# Antibody Fv mutants against trigger factor

The target was the FKBP-type PPIase domain of trigger factor from Granulibacter bethesdensis.

Target sequence: GDFLTVDFVGKTDGVAFQGGTGTDMDVEIAGTGFIPGFSEQMEGLSVGETRVIDVTFPEEYGVPELAGKPAQFEITAKALKKAVAP

Starting Fv, numbered sequentially along each chain: VH: QVQLQQSGPRLVRPSQTLSLTCAISGDSVDSDFTFWSWIRQSPSRGLEWLGRTYFFNSQRNDYAVSVKSRITVNPDTSRNQFTLQLNSVTPEDTALYYCARAVLNPLGTGYALDYWGQGTLVTVSS VL: QSALTQPASVSGSPGQSITISCTGTSSDVKRANYVSWYQQHPDKAPKVLLYEVSKRASGVSSRFSGSKSGNTASLTISGLQAEDQADYHCSSRLNPRTDVFGGGTKLTVL

Backbone model:
């Protein structure tokens, strides 16, 4: 339920892909809907830490140019936000 | 707030080209990981996805097999809009036409048509 | 024929729960993990309710929930209200480049 504010850079074949770089994105800890393997590799990420996460885009991914491709995401954790009750 | 406003003629004669425009506010037609789609609805076919345009390094298009030979979807970045052209129409193309946005989170797998235009009923008749 | 099959109609009484199914009929749509659901009232554009099977769109009541078992995704509406009377459409990815809709389900609240 808690959120981690991150910056990220996504790369395929060692090159950052268009739209794969972002800042100040809130990522739900233990949330669903992430690229397979992403949530597991985010476990234990601390504010101030940068981690490289290895994933493979699903075969049915909505950007066809990325579907099925292995990718690396360099994730930097910037803040922890507590869940807000509805 | 994202809003999609449709415009275009409501009556088209058989064999002519159906042309519709979808103007975008609150977002950009060239936004990353964003897909601009056309969908139509008729009593006999229900909702039918027709095609989309998006940018990934350059303009990209994907079209439904059923209309692939007749459809073109083009973005216009200067006017922040996108268009549908469907050539050689027949009465079977009579439908309520919608434009819609789909957004994909680059870290996720989510994909949904989250904003829709108001709809344009297009009649193809002599 | 649509690659996603929905029942043509379902009905329920106020306060009850109902479920609408959406079944993939081809190998290309067996990955129902990308299913989204739309509500459409008469003379209105569809409105997204759920995406990624079970995630609610912003502002959507928790009475709407989604699930998946095998090739079948389900939309469940609990605490049925008169305002829920509408058409419901499922959608999924046919392949990386194209989308598909189910045939639609008319929900009648008795």
């Amino acid at each position: 339920g808690d959120f981690l504010t991150v910056d990220f850079v996504g790369k395929t074949d060692g090159v950052a892909f268009q739209g794969g770089t972002g800042t100040d994105m809130d990522v739900e800890i233990a949330g669903t809907g992430f690229i397979p393997g992403f949530s597991e590799q985010m476990e234990g990420l601390s504010v101030g830490e940068t981690r490289v996460i290895d994933v493979t885009f699903p075969e049915e991914y909505g950007v066809p140019e990325l579907a099925g491709k292995p990718a690396q995401f360099e994730i930097t954790a910037k803040a922890l936000k507590k869940a807000v009750a509805p | 707030q994202v809003q999609l406003q449709q415009s275009g003629p409501r009556l088209v004669r058989p064999s002519q080209t159906l042309s519709l425009t979808c103007a975008i506010s609150g977002d950009s037609v060239d936004s990353d990981f964003t897909f601009w789609s056309w969908i139509r609805q008729s009593p006999s076919r229900g909702l039918e996805w027709l095609g989309r345009t998006y940018f990934f390094n350059s303009q990209r298009n994907d079209y439904a097999v059923s209309v692939k030979s007749r459809i073109t979807v083009n973005p216009d970045t200067s006017r922040n809009q996108f268009t549908l052209q469907l050539n050689s129409v027949t009465p079977e193309d009579t439908a309520l036409y919608y434009c819609a946005r789909a957004v994909l989170n680059p870290l996720g797998t989510g994909y949904a048509l989250d904003y829709w235009g108001q709809g344009t009923l297009v009649t193809v008749s002599s | 024929q649509s690659a996603l099959t929905q029942p043509a109609s379902v009905s329920g009484s106020p306060g009850q729960s109902i479920t609408i199914s959406c079944t993939g009929t081809s190998s290309d749509v067996k990955r129902a993990n990308y299913v989204s659901w739309y509500q459409q009232h008469p003379d209105k554009a569809p409105k997204v309710l759920l995406y990624e099977v079970s995630k609610r769109a912003s502002g959507v009541s928790s009475r709407f929930s989604g699930s998946k078992s095998g090739n079948t995704a389900s939309l469940t509406i609990s605490g049925l209200q008169a305002e829920d009377q509408a058409d419901y459409h499922c959608s999924s990815r046919l392949n990386p480049r194209t989308d598909v809709f189910g045939g639609g389900t008319k929900l009648t609240v008795l």

All structures and effects described here were computed, not measured, with each outcome resting on a model's assessment of the predicted interface.

## VH F35N + F55W

This mutant was predicted to be strongly damaging relative to the starting baseline. In CDR-H1, VH Phe35 had rested against target Gly62 and Val63, whereas the smaller, polar asparagine only grazed Gly62. CDR-H3 also lost backbone hydrogen bonds and packing with target Tyr61. Either ring at VH 55 merely brushed target Gln18, making position 35 the likelier cause.

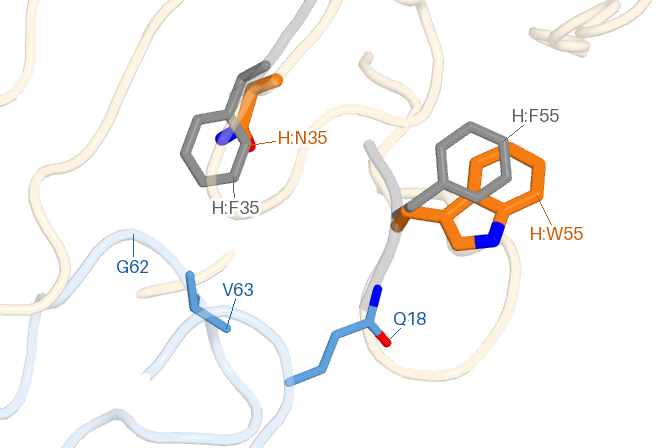
VH F35N + F55W with target Gln18, Gly62 and Val63, showing old side chains in gray, new ones in orange and target residues in blue. Only one of the repeated predictions is pictured each time, with dashes for its possible hydrogen bonds; a bond that most other predictions lack is treated as absent in the text.

## VH F33A + VL K55T

The prediction for this pair was severely damaging. VH Phe33 had bridged target Phe17, Gly19, Tyr61, Val63 and Leu66, a largely nonpolar patch that alanine's methyl group could not cover. The VL edit removed a hydrogen bond to the backbone of target Thr32, though the missing ring probably mattered more.

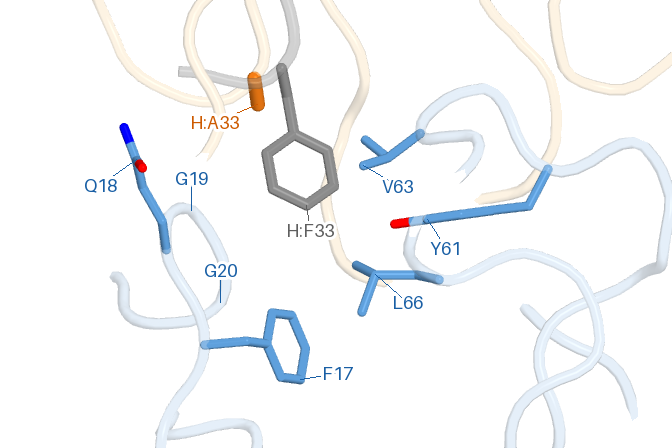
VH F33A with target Phe17, Gly19, Tyr61, Val63 and Leu66.

## VH F35Y + VH L104H + VL Y34R

Together these edits were predicted to be highly damaging. VH His104 added a hydrogen bond to the backbone of target Gly62, and VL Arg34 formed a salt bridge with target Glu60. However, VH Tyr35 only skimmed target Gly62 and Val63, and VH Phe33 lost target Tyr61. The new polar bonds apparently could not offset looser aromatic packing.

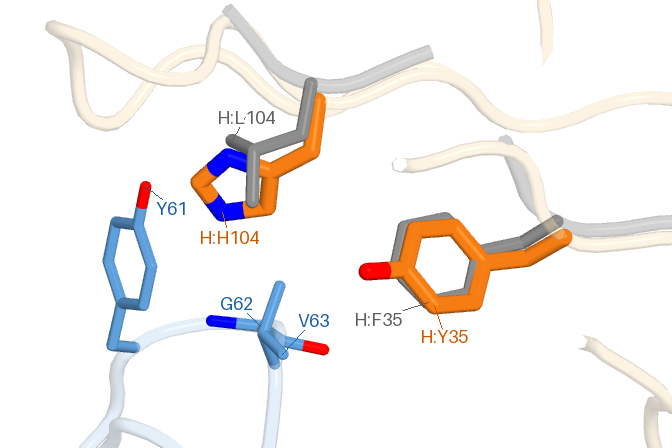
VH F35Y + L104H beside target Tyr61, Gly62 and Val63.

## VH F33S + VL R93S + VL R97G

A strongly damaging effect was predicted. VH Ser33 hydrogen-bonded to the backbone of target Gly19 but gave up the ring's broad nonpolar contact. In CDR-L3, VL Ser93 had no lasting partner, and VL Gly97 hardly reached target Pro64. As with alanine, losing VH Phe33 was a plausible cause, although neither mutant isolated it.

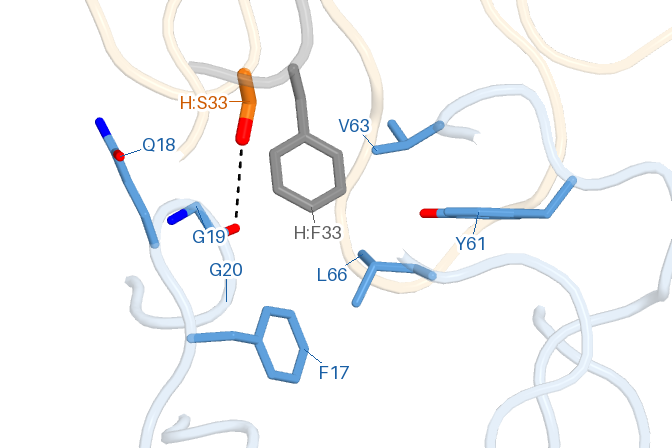
VH F33S among target Phe17, Gly19, Tyr61, Val63 and Leu66.

## VH D32R + N57Y

These edits were predicted to be damaging. VH Arg32 still hydrogen-bonded to target Gln18 and lay against Gly19, while VH Tyr57 added packing with target Phe17 and Gln18. The contacts did not explain the decline: touching more of the target was no guarantee of improvement.

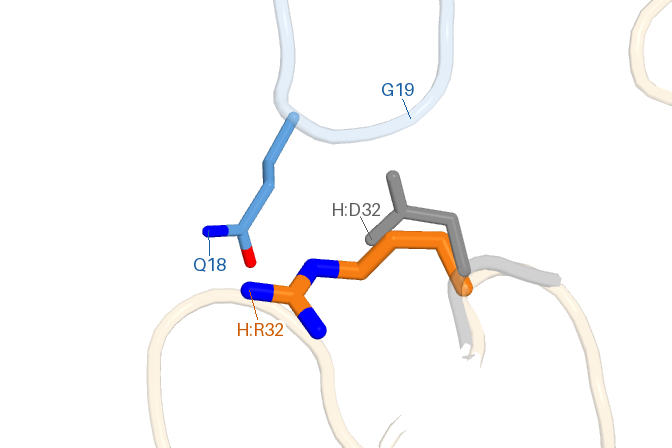
VH D32R next to target Gln18 and Gly19.

## VH G108F + T109N

This CDR-H3 mutant was predicted to be tolerated, about level with the baseline, and was not carried forward. VH Phe108 traded glycine's backbone hydrogen bond to target Tyr61 for contact with target Met25, Gly33 and Phe34. VH Asn109 kept the main-chain bond to target Gly33 but lost the one from threonine's side chain. Gains and losses may have cancelled.

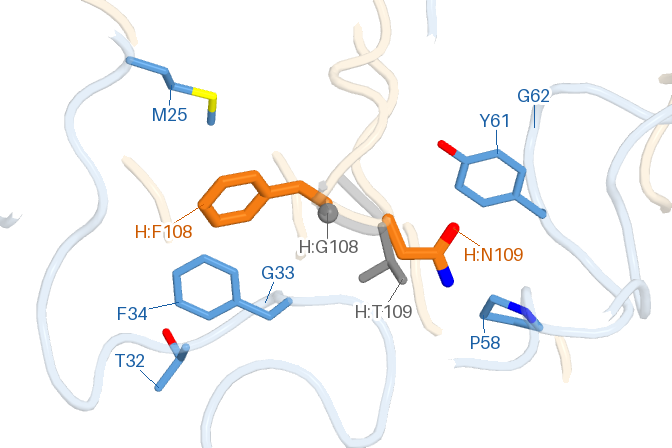
VH G108F + T109N with target Met25, Gly33, Phe34 and Tyr61.

## VL V35A + P96S

The pair was predicted to be advantageous and entered the baseline. VL 35 made no stable target contact as valine or alanine. VL Ser96 stayed against target Glu60 and Pro64 but lost proline's contact with Ala67. The contacts offered no clear reason for the gain; perhaps the light-chain loops settled more comfortably.

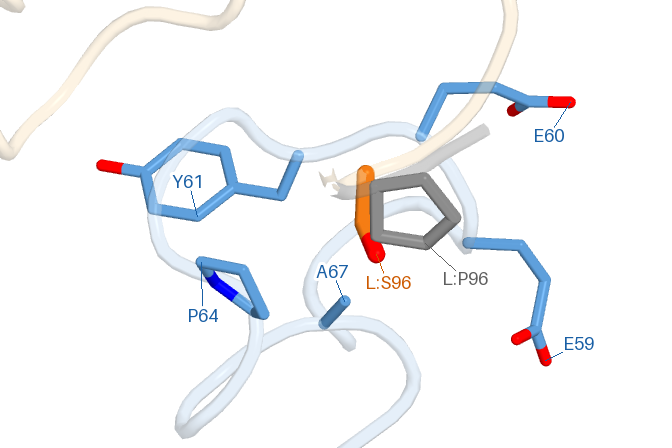
VL P96S near target Glu60, Pro64 and Ala67.

## VH F35G + VH R52A + VL K30Y

Against the new baseline, this mutant was predicted to be severely damaging. It could not be placed reliably on the target, so its contacts were unknown. The edits removed the VH Phe35 ring and the VH Arg52 side chain, which had hydrogen-bonded to the backbone of target Gly62. Those losses probably outweighed replacing VL Lys30, which had only grazed target Glu60.

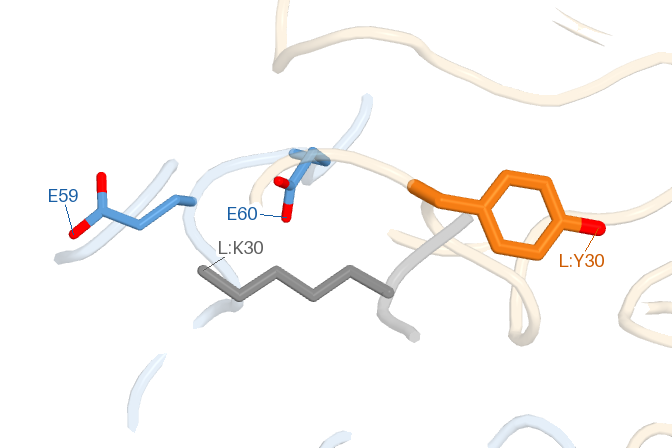
VL K30Y with target Glu59 and Glu60, the mutant superimposed on the baseline's pose.

## VH F55E + VH R60Y + VL Y34K

This combination was predicted to be highly damaging. VH Tyr60 lay against target Pro64 and Glu65 without arginine's salt bridge, and VH Tyr54 also let go of Glu65. VH Arg52 lost its bond to target Gly62, VL Lys34 failed to keep tyrosine's contact with target Glu60, and VH Glu55 found no partner. The hold on this acidic stretch seemed to loosen broadly.

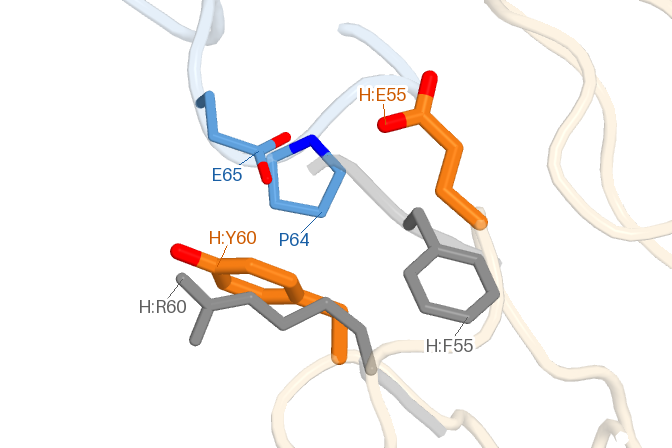
VH F55E + R60Y with target Pro64 and Glu65, the baseline superimposed on the mutant's pose.

## VH D32S + P106Y

The predicted effect was damaging. VH Ser32 lost aspartate's hydrogen bond to target Gln18. VH Tyr106 kept target Phe8 and bonded to the backbone of target Gly19 and Thr21, but VH Phe33 lost target Phe17 and Leu66, and VH Thr109 lost its side-chain bond to target Gly33. The bulky tyrosine may have gained contacts at its neighbors' expense.

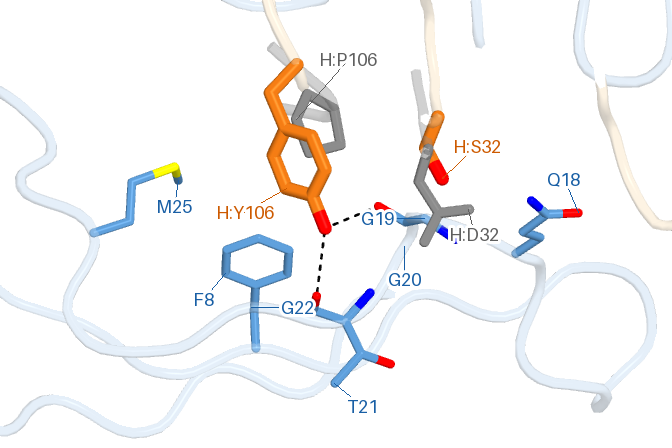
VH D32S + P106Y with target Phe8, Gln18, Gly19, Thr21 and Met25.

## VH F56W + VL S96E

These substitutions were predicted to be damaging. VH Trp56 retained target Val63, Glu65 and Leu66 and exchanged Gln18 for Phe17, while VH Phe33 lost target Tyr61 and VH Arg60 its packing with target Glu65. VL Glu96 reached target Ala67 but put an acid beside target Glu60. Crowding, charge repulsion or both could have been responsible.

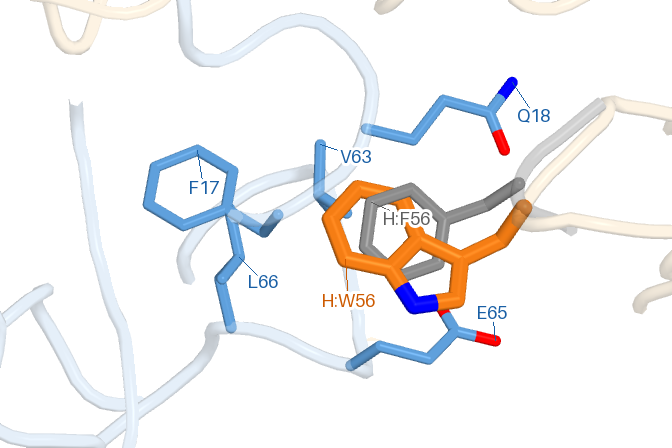
VH F56W with target Phe17, Gln18, Val63, Glu65 and Leu66.

## VH G108F + VL E52D

An advantageous effect was predicted, and both edits joined the baseline. VH Gly108 had made only glancing contacts, whereas phenylalanine settled against target Val27, Gly33 and Phe34, a nonpolar surface suited to a ring. The shorter VL Asp52 drew back from target Gly33. Since VH G108F had been merely tolerated alongside T109N, its companion edit or the changed baseline probably mattered.

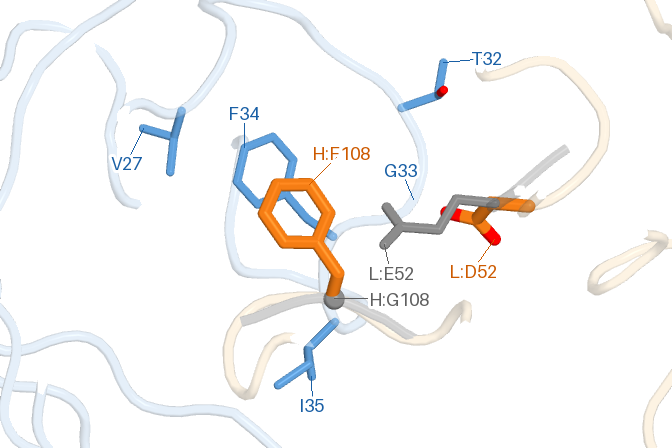
VH G108F + VL E52D with target Val27, Gly33 and Phe34.

## VH R52W + L107Y

This mutant was predicted to be strongly damaging. VH Trp52 lost arginine's hydrogen bond to the backbone of target Gly62. VH Leu107 had occupied a pocket lined by target Phe8, Phe38 and Phe73; tyrosine lost Phe73 and gained Val27 and Phe34, keeping the main-chain bond to target Ile35. VH Asn105 and Phe108 each lost packing, suggesting that the larger side chain shifted the loop.

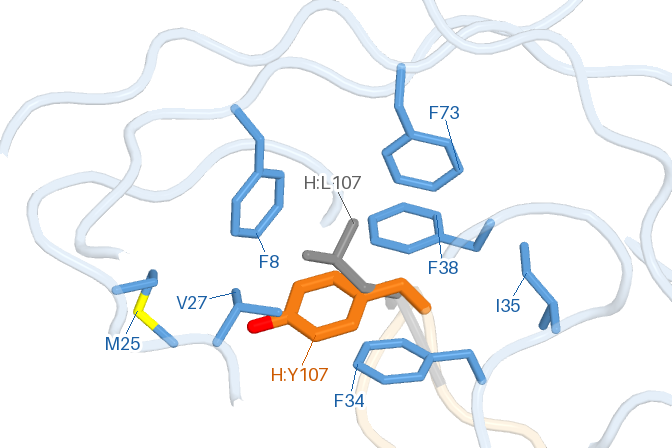
VH L107Y among target Phe8, Val27, Phe34, Ile35, Phe38 and Phe73.

## VH R52L + L104T

The prediction here was damaging. VH Leu52 had no polar group to replace arginine's bond to target Gly62, and VH Thr104 surrendered leucine's packing with target Tyr61 and Gly62. VL Arg93 and Ser96 found new backbone partners on that target loop while losing contacts with its Glu60, a rearrangement that apparently did not compensate.

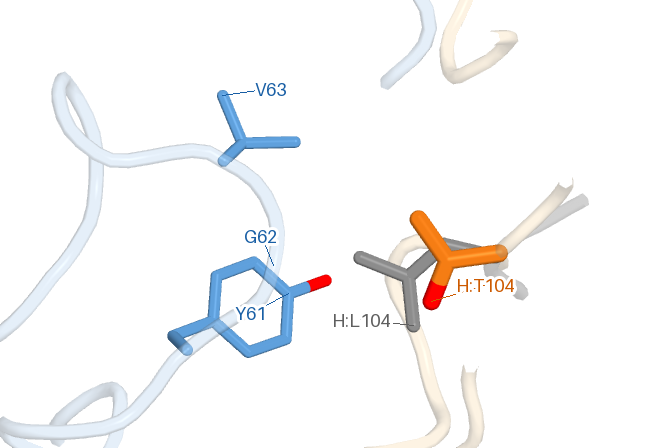
VH L104T beside target Tyr61, Gly62 and Val63.

## VH P106Y + F108Y

The two tyrosines were predicted to be severely damaging. VH Tyr106 extended from target Phe8 to Gly19, Gly20 and Phe73, while VH Tyr108 exchanged target Val27 for Met25. These contacts did not account for so large a drop. Both mutants containing VH P106Y fared poorly, however, hinting that proline's constrained backbone helped shape CDR-H3.

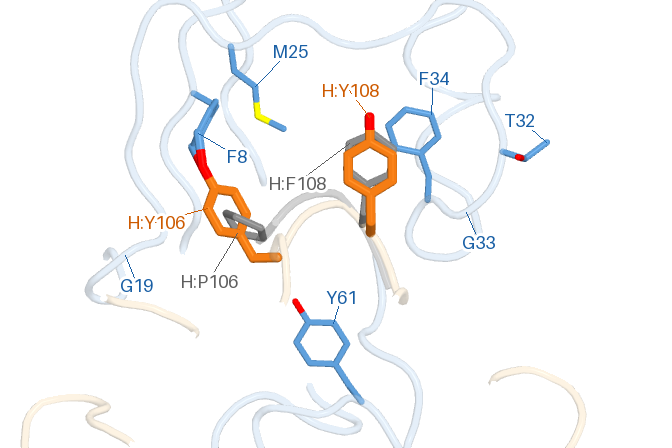
VH P106Y + F108Y with target Phe8, Gly19, Met25, Gly33 and Phe34.

## VH F35R + F55V + L107M

This set was predicted to be damaging. VH Met107 preserved leucine's pocket contacts and added target Met25, and VH Val55 remained peripheral. VH Arg35 replaced packing against target Val63 with a hydrogen bond to the Gly62 backbone, while VH Phe33 lost target Tyr61. That made position 35 the most plausible source of harm.

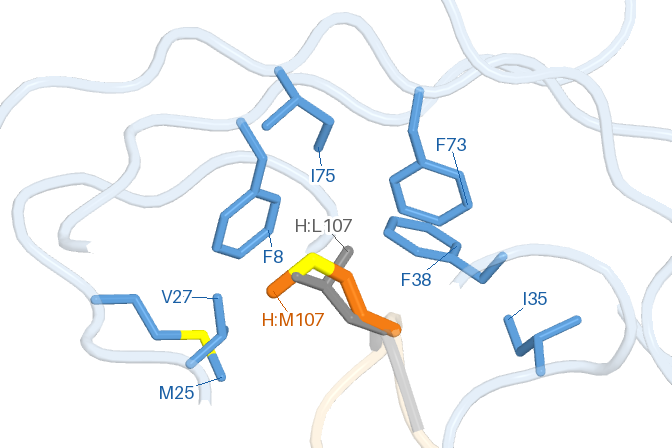
VH L107M among target Phe8, Met25, Ile35, Phe38 and Phe73.

## VH R60H + VH F108R + VL K30N

These edits were predicted to be advantageous and were all kept. VH His60 held target Glu65 through a hydrogen bond in place of the salt bridge. VH Arg108 stayed against target Gly33 and Phe34 and bonded to the backbone of target Thr32, which VL Lys55 released. Arginine's long stem and polar tip may suit this mixed surface. VH Pro106 regained its backbone bond to target Tyr61, VH Leu107 gained target Phe34, and VL Asn30 lost lysine's contact with target Glu60. No single edit could be credited.

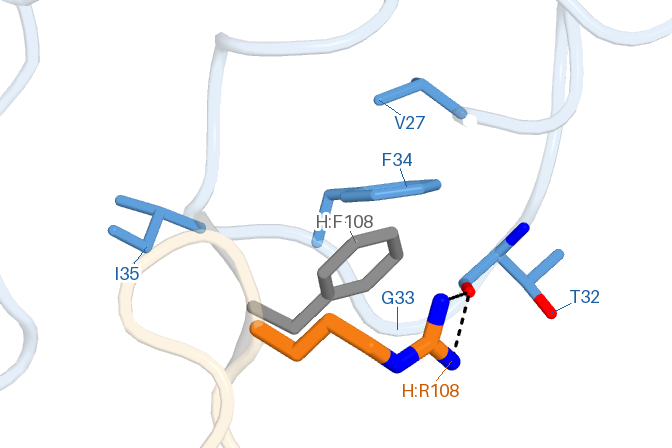
VH F108R with target Val27, Thr32, Gly33 and Phe34.

## VH R60H + G108R with VL K30N + V35A + E52D + P96S

That last mutant, with these net edits, was the best design overall. It was predicted to be strongly advantageous over the start, and its interface was modelled with confidence.

Final sequence: VH: QVQLQQSGPRLVRPSQTLSLTCAISGDSVDSDFTFWSWIRQSPSRGLEWLGRTYFFNSQHNDYAVSVKSRITVNPDTSRNQFTLQLNSVTPEDTALYYCARAVLNPLRTGYALDYWGQGTLVTVSS VL: QSALTQPASVSGSPGQSITISCTGTSSDVNRANYASWYQQHPDKAPKVLLYDVSKRASGVSSRFSGSKSGNTASLTISGLQAEDQADYHCSSRLNSRTDVFGGGTKLTVL

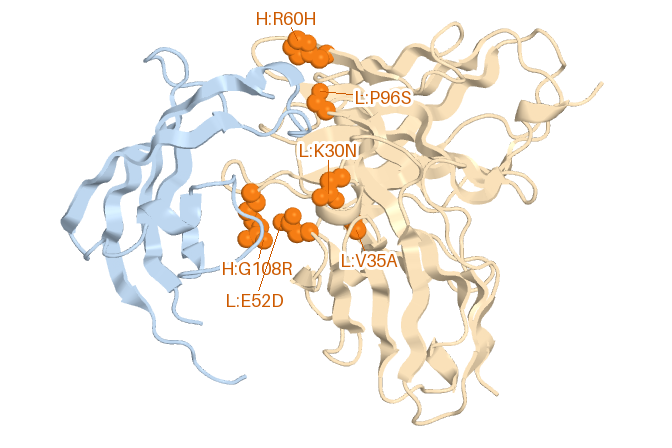
The whole final complex, with the target pale blue, the binder pale orange and side chains that differ from the start as orange spheres.

## What the predictions favored

The predictions favored a CDR-H3 with a flexible, nonpolar side chain in the pocket of target Phe8, Phe38 and Phe73. VH Leu107 filled that role, supported by VH Leu104, Pro106 and Thr109 and by backbone hydrogen bonds to target Gly33, Ile35 and Tyr61. VH 108 had room for a large residue over target Gly33 and Phe34, with arginine in the best design.

Around target Val63, they favored phenylalanines at VH 33, 35 and 56. Hydrogen-bonding side chains bordered these rings: VH Arg52 for the backbone of target Gly62, VH Tyr54 and His60 for target Glu65, VH Asp32 for target Gln18, and VL Tyr34 and Arg93 for target Glu60. Smaller residues at VL 30, 35, 52 and 96 accompanied the gains.

Because edits always came in groups, these preferences remained inferences. The predictions argued against shrinking VH Phe33 or Phe35 or making them polar, replacing VH Arg52, putting tyrosine at VH 106 or 107, and placing an acid beside target Glu60. Extra contacts tended not to help when they disturbed the existing aromatic packing.